Interviewer: The target is a type II toxin-antitoxin system RelE family toxin from Burkholderiaceae: MKTCELKFHPVAKNEWYELDAEVRRQMKKKLGERLKNPHVKSARLRDMPGCFYKIKLKTVGYRLVYEVVGEDAEIVVWAIGKRERNQAYLSAKRRTDSVG

The starting minibinder is: QHEGEAEADILLAGFVKSLSIEDSRDFVSGGPTAKALFKELKRRFPKLSDKIIRRILEEEKADARARLAKQQ

Co-folded model of the target and the binder:
Amino acid sequence: MKTCELKFHPVAKNEWYELDAEVRRQMKKKLGERLKNPHVKSARLRDMPGCFYKIKLKTVGYRLVYEVVGEDAEIVVWAIGKRERNQAYLSAKRRTDSVG
Amino acid sequence: QHEGEAEADILLAGFVKSLSIEDSRDFVSGGPTAKALFKELKRRFPKLSDKIIRRILEEEKADARARLAKQQ
């Protein structure tokens, strides 16, 4: 299997385990696809420094923000949150602004 | 505490979703596809016990069975 290595920011890992089982199941499938093909042009977050992308679960209103680092070697999950108030994006921005 | 369990689960889900119909049927029946995925997860996540890897595989088999049923 040729895939990116997957890592979580510690707070994002907590957010992963806090998801309802059905939400986590859906997110798992989408994130697994991104490990094989991490660059999804339509999902790019261009107002963040670096290669950042989002995953959206439309039916349940959750988003996940990840970064591709190290010549496509790794995906780092920075934040997971509900769509309301752009929570995942704001959390990811806050976490990446701290030294990391 | 099972370091790597979430990562293994996510990796497997992505791989299983890309399987052909034929390979998906082989996977759910415990055939060579399932044995190859067990071996690959063991190689990538050596700290996970065989029990944990088998549980992850069985969960994905259930999901794959549901997908196969919808295609009929």

Designer: Every structure and binding outcome here is a prediction, with no measurement behind it.

Interviewer: Is it true that the binder swaps E7->S, D9->T and E40->G would leave binding unaffected?

Designer: No, predicted binding drops sharply, and no reliable complex emerges. In the parent sequence, the best design so far, E7 and D9 in helix 1 form salt bridges with the target's K13 and K28. Short, neutral replacements cannot supply those charges. E40 has no steady contact, though glycine could loosen helix 3.

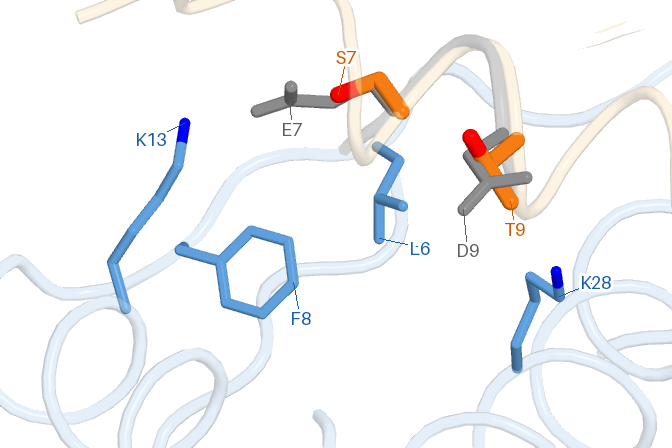
E7->S and D9->T laid onto the parent's pose, with old side chains gray, new ones orange, and target L6, F8, K13 and K28 blue. Throughout, dashed lines are the polar contacts of just the one model drawn; the text counts only contacts that most of the models share.

Interviewer: In your view, is I10->N with R67->V a gain or a loss?

Designer: Seemingly a large loss, with no dependable pose predicted. The binder's I10 nestles among target L6, F8, W16, K28 and L31, a largely greasy patch ill suited to a polar amide. Removing R67's charge from beside target K29 sounds helpful, but any benefit is hidden.

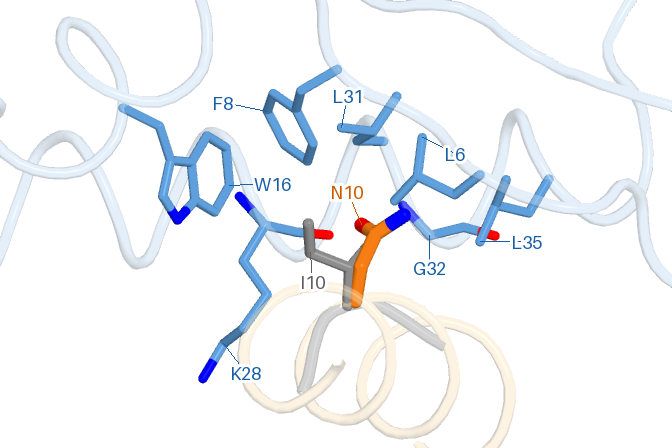
I10->N laid onto the parent's pose, near target L6, F8, W16 and L31.

Interviewer: Would L37->E with D63->H bind more weakly than the parent sequence, or more strongly?

Designer: More weakly, the prediction says. D63 in helix 4 pairs with target R25 and K29, whereas histidine merely rests against R25. Position 37 also loses its faint touch on target M1. The missing salt bridges are the likelier cause.

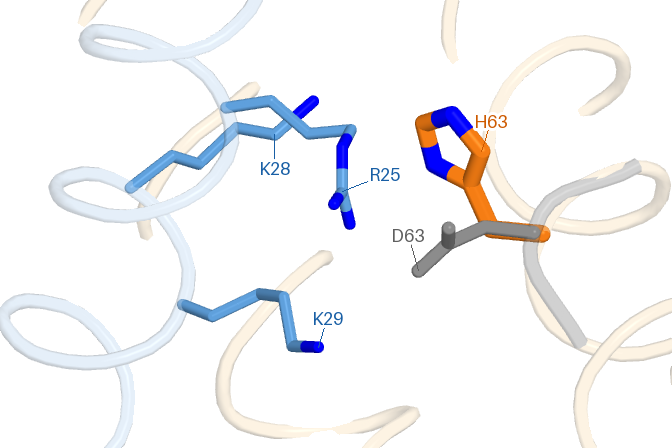
D63->H beside target R25, K28 and K29.

Interviewer: Gain, loss or no change from E40->I and D63->Q?

Designer: A large predicted loss, with no settled placement. Glutamine lacks the charge D63 offers target R25 and K29. But histidine there still allowed a pose, so replacing E40 may contribute, despite its lack of steady contact.

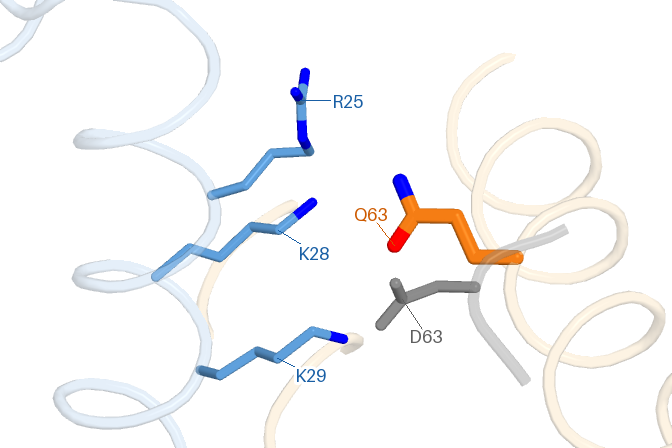
D63->Q with target R25, K28 and K29.

Interviewer: Would I10->A and V16->G compromise the binder's hold?

Designer: Yes, severely, as modelled. Alanine is too small to fill I10's place against target F8, W16 and L31. The binder's V16 makes no lasting contact, but glycine may destabilize helix 1. No trustworthy pose remains to separate these effects.

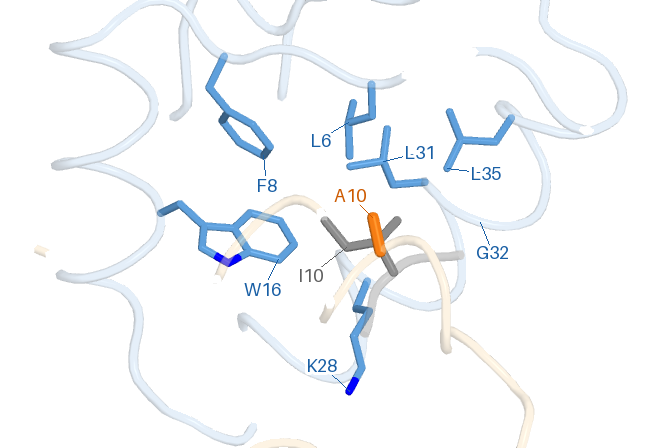
I10->A amid target L6, F8, W16 and L31.

Interviewer: Would E7->M, S29->E and D63->E leave binding unchanged?

Designer: No, it is expected to fall steeply, and the docking becomes uncertain. Methionine could lie against target L6 and F8 as E7 does, but cannot form the salt bridge to K13. Position 63 keeps its charge with a longer reach, while the binder's S29, in helix 2, has no regular contact to lose.

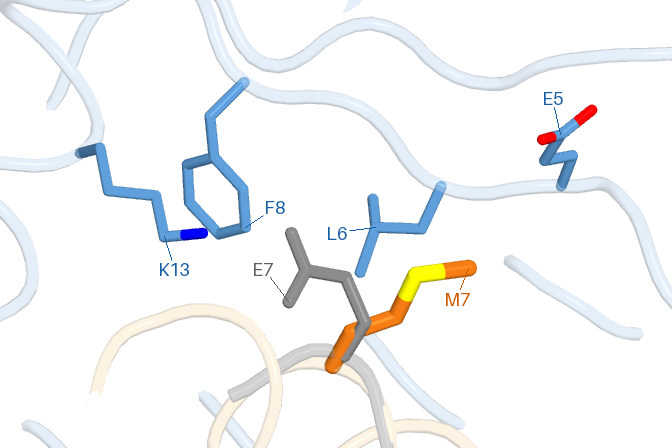
E7->M laid onto the parent's pose, near target E5, L6, F8 and K13.

Interviewer: Do you see E7->D with I10->V as a gain or a loss?

Designer: Apparently a heavy loss, with no convincing complex predicted. Each swap keeps the chemistry but removes a carbon. I infer that reach matters, whether from position 7 to target K13, from position 10 into the hydrophobic patch, or both.

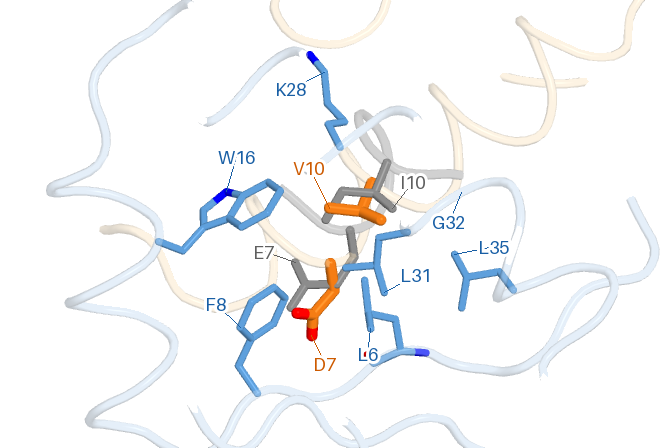
I10->V and E7->D with target L6, F8, W16 and L31.

Interviewer: Weaker or stronger with E7->Q and E40->Q?

Designer: Much weaker, most likely, as the model cannot place the binder with confidence. Glutamine keeps E7's size but gives up its charge, which points to the salt bridge with target K13. E40 changes too, so that remains an inference.

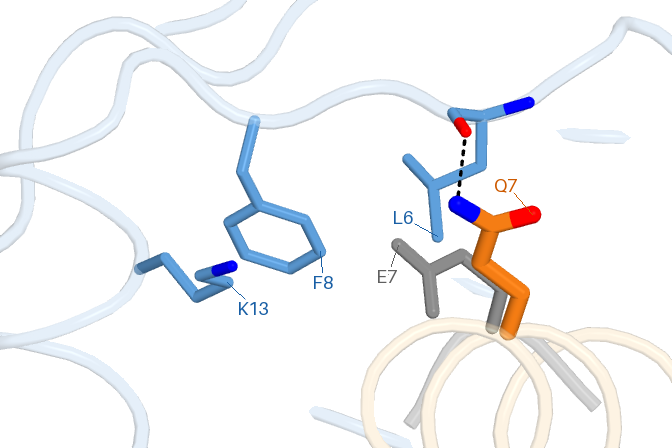
E7->Q beside target L6, F8 and K13.

Interviewer: Gain, loss or no change from E7->M, I10->A and I52->E?

Designer: A large computed loss, without a reliable pose. This removes both the charge facing target K13 and the bulk against W16 and L31. The binder's I52, in helix 4, has no steady target contact, though a charge there could disturb the fold.

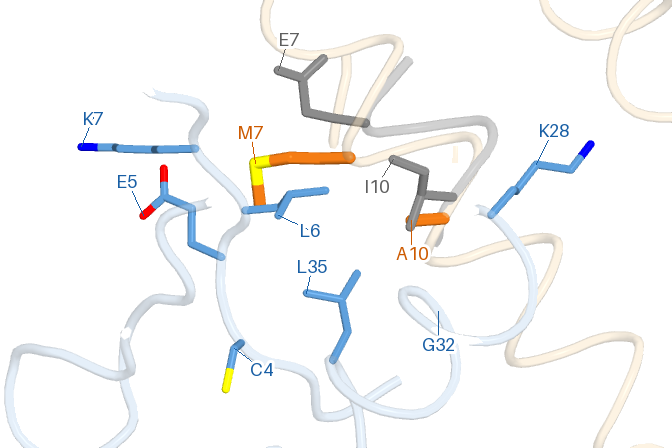
I10->A and E7->M laid onto the parent's pose, near target L6, K28, G32 and L35.

Interviewer: Would I10->M, G14->Y and K17->Y loosen the grip?

Designer: Yes, greatly, and no clear binding arrangement is predicted. Methionine is greasy but lacks isoleucine's branched shape. G14's backbone hydrogen-bonds to target K36, so a tyrosine ring may crowd that close approach. Tyrosine at 17 also cannot keep the salt bridge to target E33.

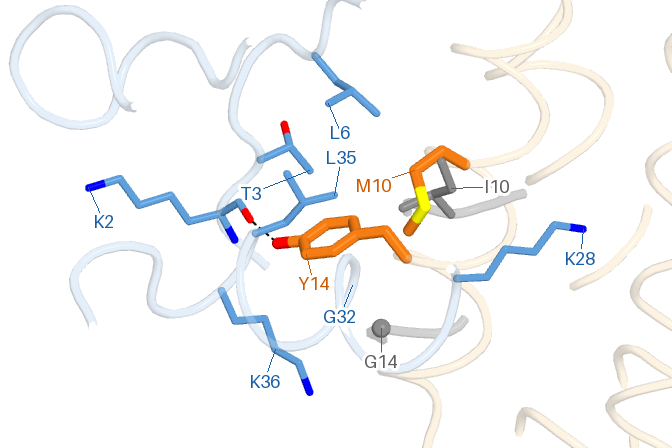
I10->M and G14->Y with target L6, K28, G32, L35 and K36.

Interviewer: Is it true that I10->E and S18->W would make no difference?

Designer: No, modelled binding drops a long way, leaving the pose in doubt. Glutamate puts a charge into I10's hydrophobic seat, which is probably costly. Tryptophan replaces a small serine that hydrogen-bonds to target K36.

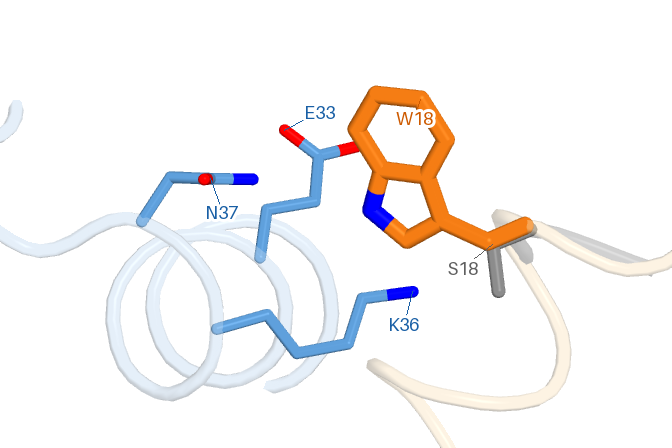
S18->W laid onto the parent's pose, near target E33, K36 and N37.

Interviewer: Would you call L11->Q, K17->R and I56->L a gain or a loss?

Designer: Seemingly a gain in predicted binding, and this design becomes the parent sequence. L11 leans on target T3 and L35. Glutamine keeps the L35 contact while hydrogen-bonding to T3 and the backbone of C4, plausibly a better match for that polar edge. R17 gives up the bridge to target E33 and lies against the like-charged K29, hardly an obvious benefit. Position 56 has no steady contact either way. I suspect Q11, but it isn't isolated.

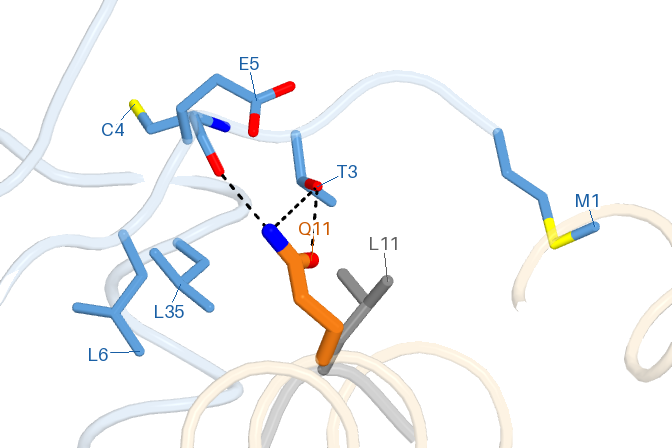
L11->Q beside target T3, C4 and L35.

Interviewer: Would E7->S, Q11->N and L37->Y bind more weakly than this parent, or more strongly?

Designer: Far more weakly, by prediction, with no credible pose. Serine cannot form the salt bridge to target K13, and asparagine may be too short for Q11's hydrogen bonds to T3 and C4. The binder's L37 has no steady contact in this parent.

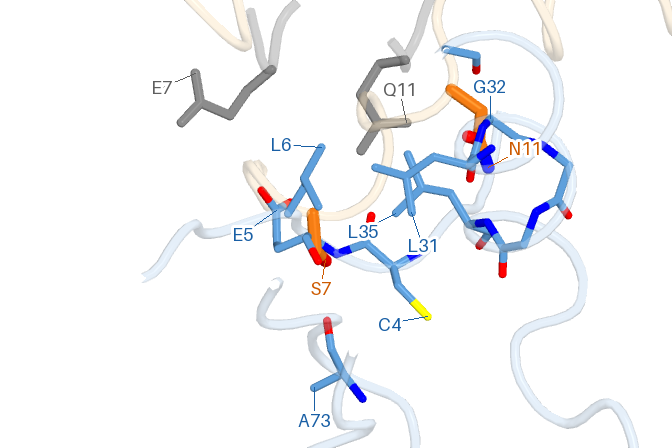
Q11->N and E7->S laid onto the parent's pose, near target C4, E5, L6 and L35.

Interviewer: Gain, loss or no change from I10->T, R17->M and E60->R?

Designer: A major predicted loss, and the binder's placement is unresolved. Threonine is branched like I10, but smaller and polar. E60 in helix 4 pairs with target K28, which arginine would probably repel. Any relief from removing R17's charge near target K29 doesn't show.

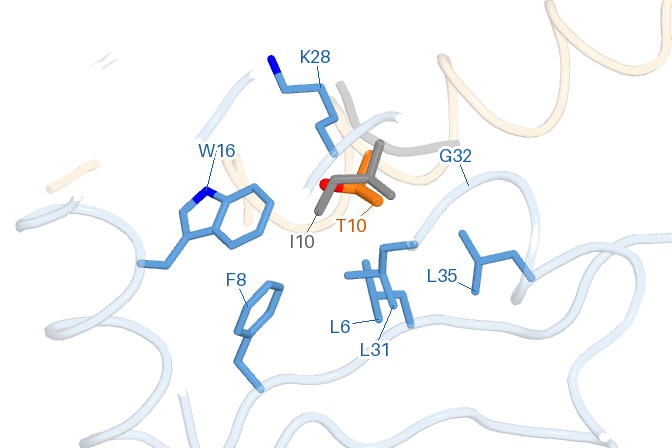
I10->T amid target L6, F8, W16 and L31.

Interviewer: Would A6->W, D9->V and G14->D compromise the hold?

Designer: Yes, badly, with no firm pose computed. The binder's A6 only grazes target K13, W16 and Y17, so there may be room, though perhaps not for tryptophan. Valine forfeits D9's bridge to target K28, and aspartate adds bulk where G14 skims target G32 and K36.

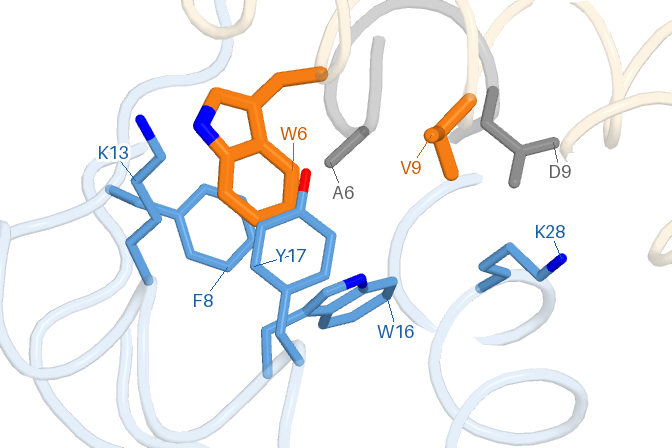
A6->W and D9->V with target F8, K13, W16, Y17 and K28.

Interviewer: Would binding be unaffected by D9->A, Q11->L and S18->K?

Designer: No, it is predicted to drop. Alanine just brushes target K28, without the salt bridge. Leucine touches target T3 and L35 but loses the hydrogen bonds, which fits a preference for glutamine. K18 now rests on target K36, and the binder's Q1 reaches target Y17, but these additions evidently don't compensate.

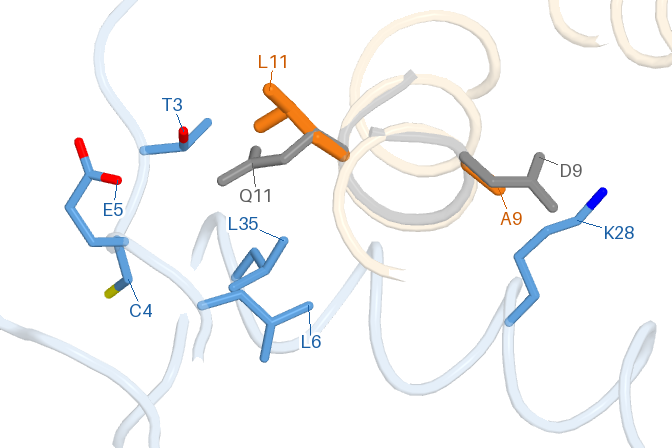
Q11->L and D9->A with target T3, C4, K28 and L35.

Interviewer: Is E7->K with D9->N a gain or a loss, in your view?

Designer: Seemingly a large loss, with no believable complex predicted. One swap sets a positive charge against target K13, and the other neutralizes a partner of target K28. Both lysines appear to favor acidic neighbors.

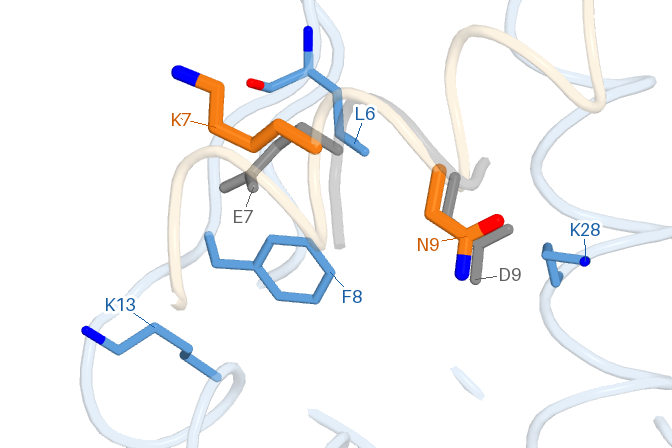
E7->K and D9->N beside target L6, F8, K13 and K28.

Interviewer: Weaker or stronger with A6->L and R44->L?

Designer: Stronger, the prediction says, and both swaps enter the parent sequence. Where alanine hardly reaches, leucine fits against target F8, K13, W16 and Y17, extending the hydrophobic contact beside the binder's I10. In helix 3, L44 gives up arginine's hydrogen bonds to target T3 and the M1 backbone. Meanwhile Q11 settles against target T3, F15 gains target K36, and E7 leaves target F8. Filling the space at position 6 is the likeliest explanation, though the swaps come together.

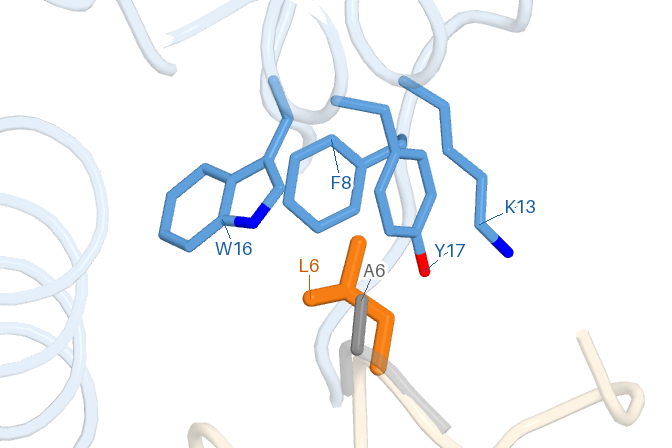
A6->L beside target F8, K13, W16 and Y17.

Interviewer: Gain, loss or no change from E7->N, D9->E and F15->L?

Designer: A large predicted loss. N7 hydrogen-bonds to the backbone of target L6 but lacks the K13 salt bridge, while E9 keeps the bridge to target K28. The binder's F15 spans target M1, T3 and K36, whereas leucine reaches only M1. I10 also slips from target K28, and L37 from target M1. The lost charge and smaller side chain at 15 may both matter.

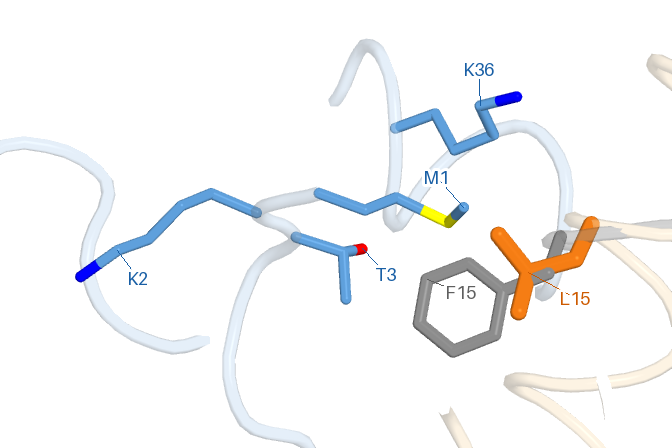
F15->L with target M1, K2, T3 and K36.

Interviewer: Which design comes out best overall?

Designer: The one carrying A6->L, L11->Q, K17->R, R44->L and I56->L. Its modelled interface is confident, and it is predicted to bind far better than the start: QHEGELEADIQLAGFVRSLSIEDSRDFVSGGPTAKALFKELKRLFPKLSDKIIRRLLEEEKADARARLAKQQ

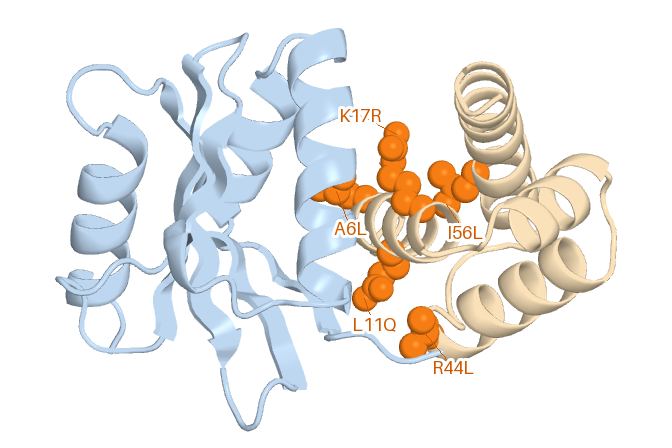
The whole final complex, with the target pale blue, the binder pale orange, and side chains that differ from the start as orange spheres.

Interviewer: What does this target want from a binder?

Designer: The predictions favor an interface carried by helix 1, with leucine at 6 and isoleucine at 10 covering the hydrophobic patch around target F8 and W16. Acids flank it: E7 for target K13, and D9 and E60 for target K28. Glutamine at 11 suits target T3 and the C4 backbone, while phenylalanine at 15 covers target M1, T3 and K36.

They disfavor removing those charges, shortening E7, making position 10 smaller or polar, and adding bulk at 14. Designs replacing D63 also fare worse, although it is not among the final contacts. Every design changes several residues, so each preference is an inference, best supported at positions 7 and 10, where every replacement tried accompanies a large predicted loss.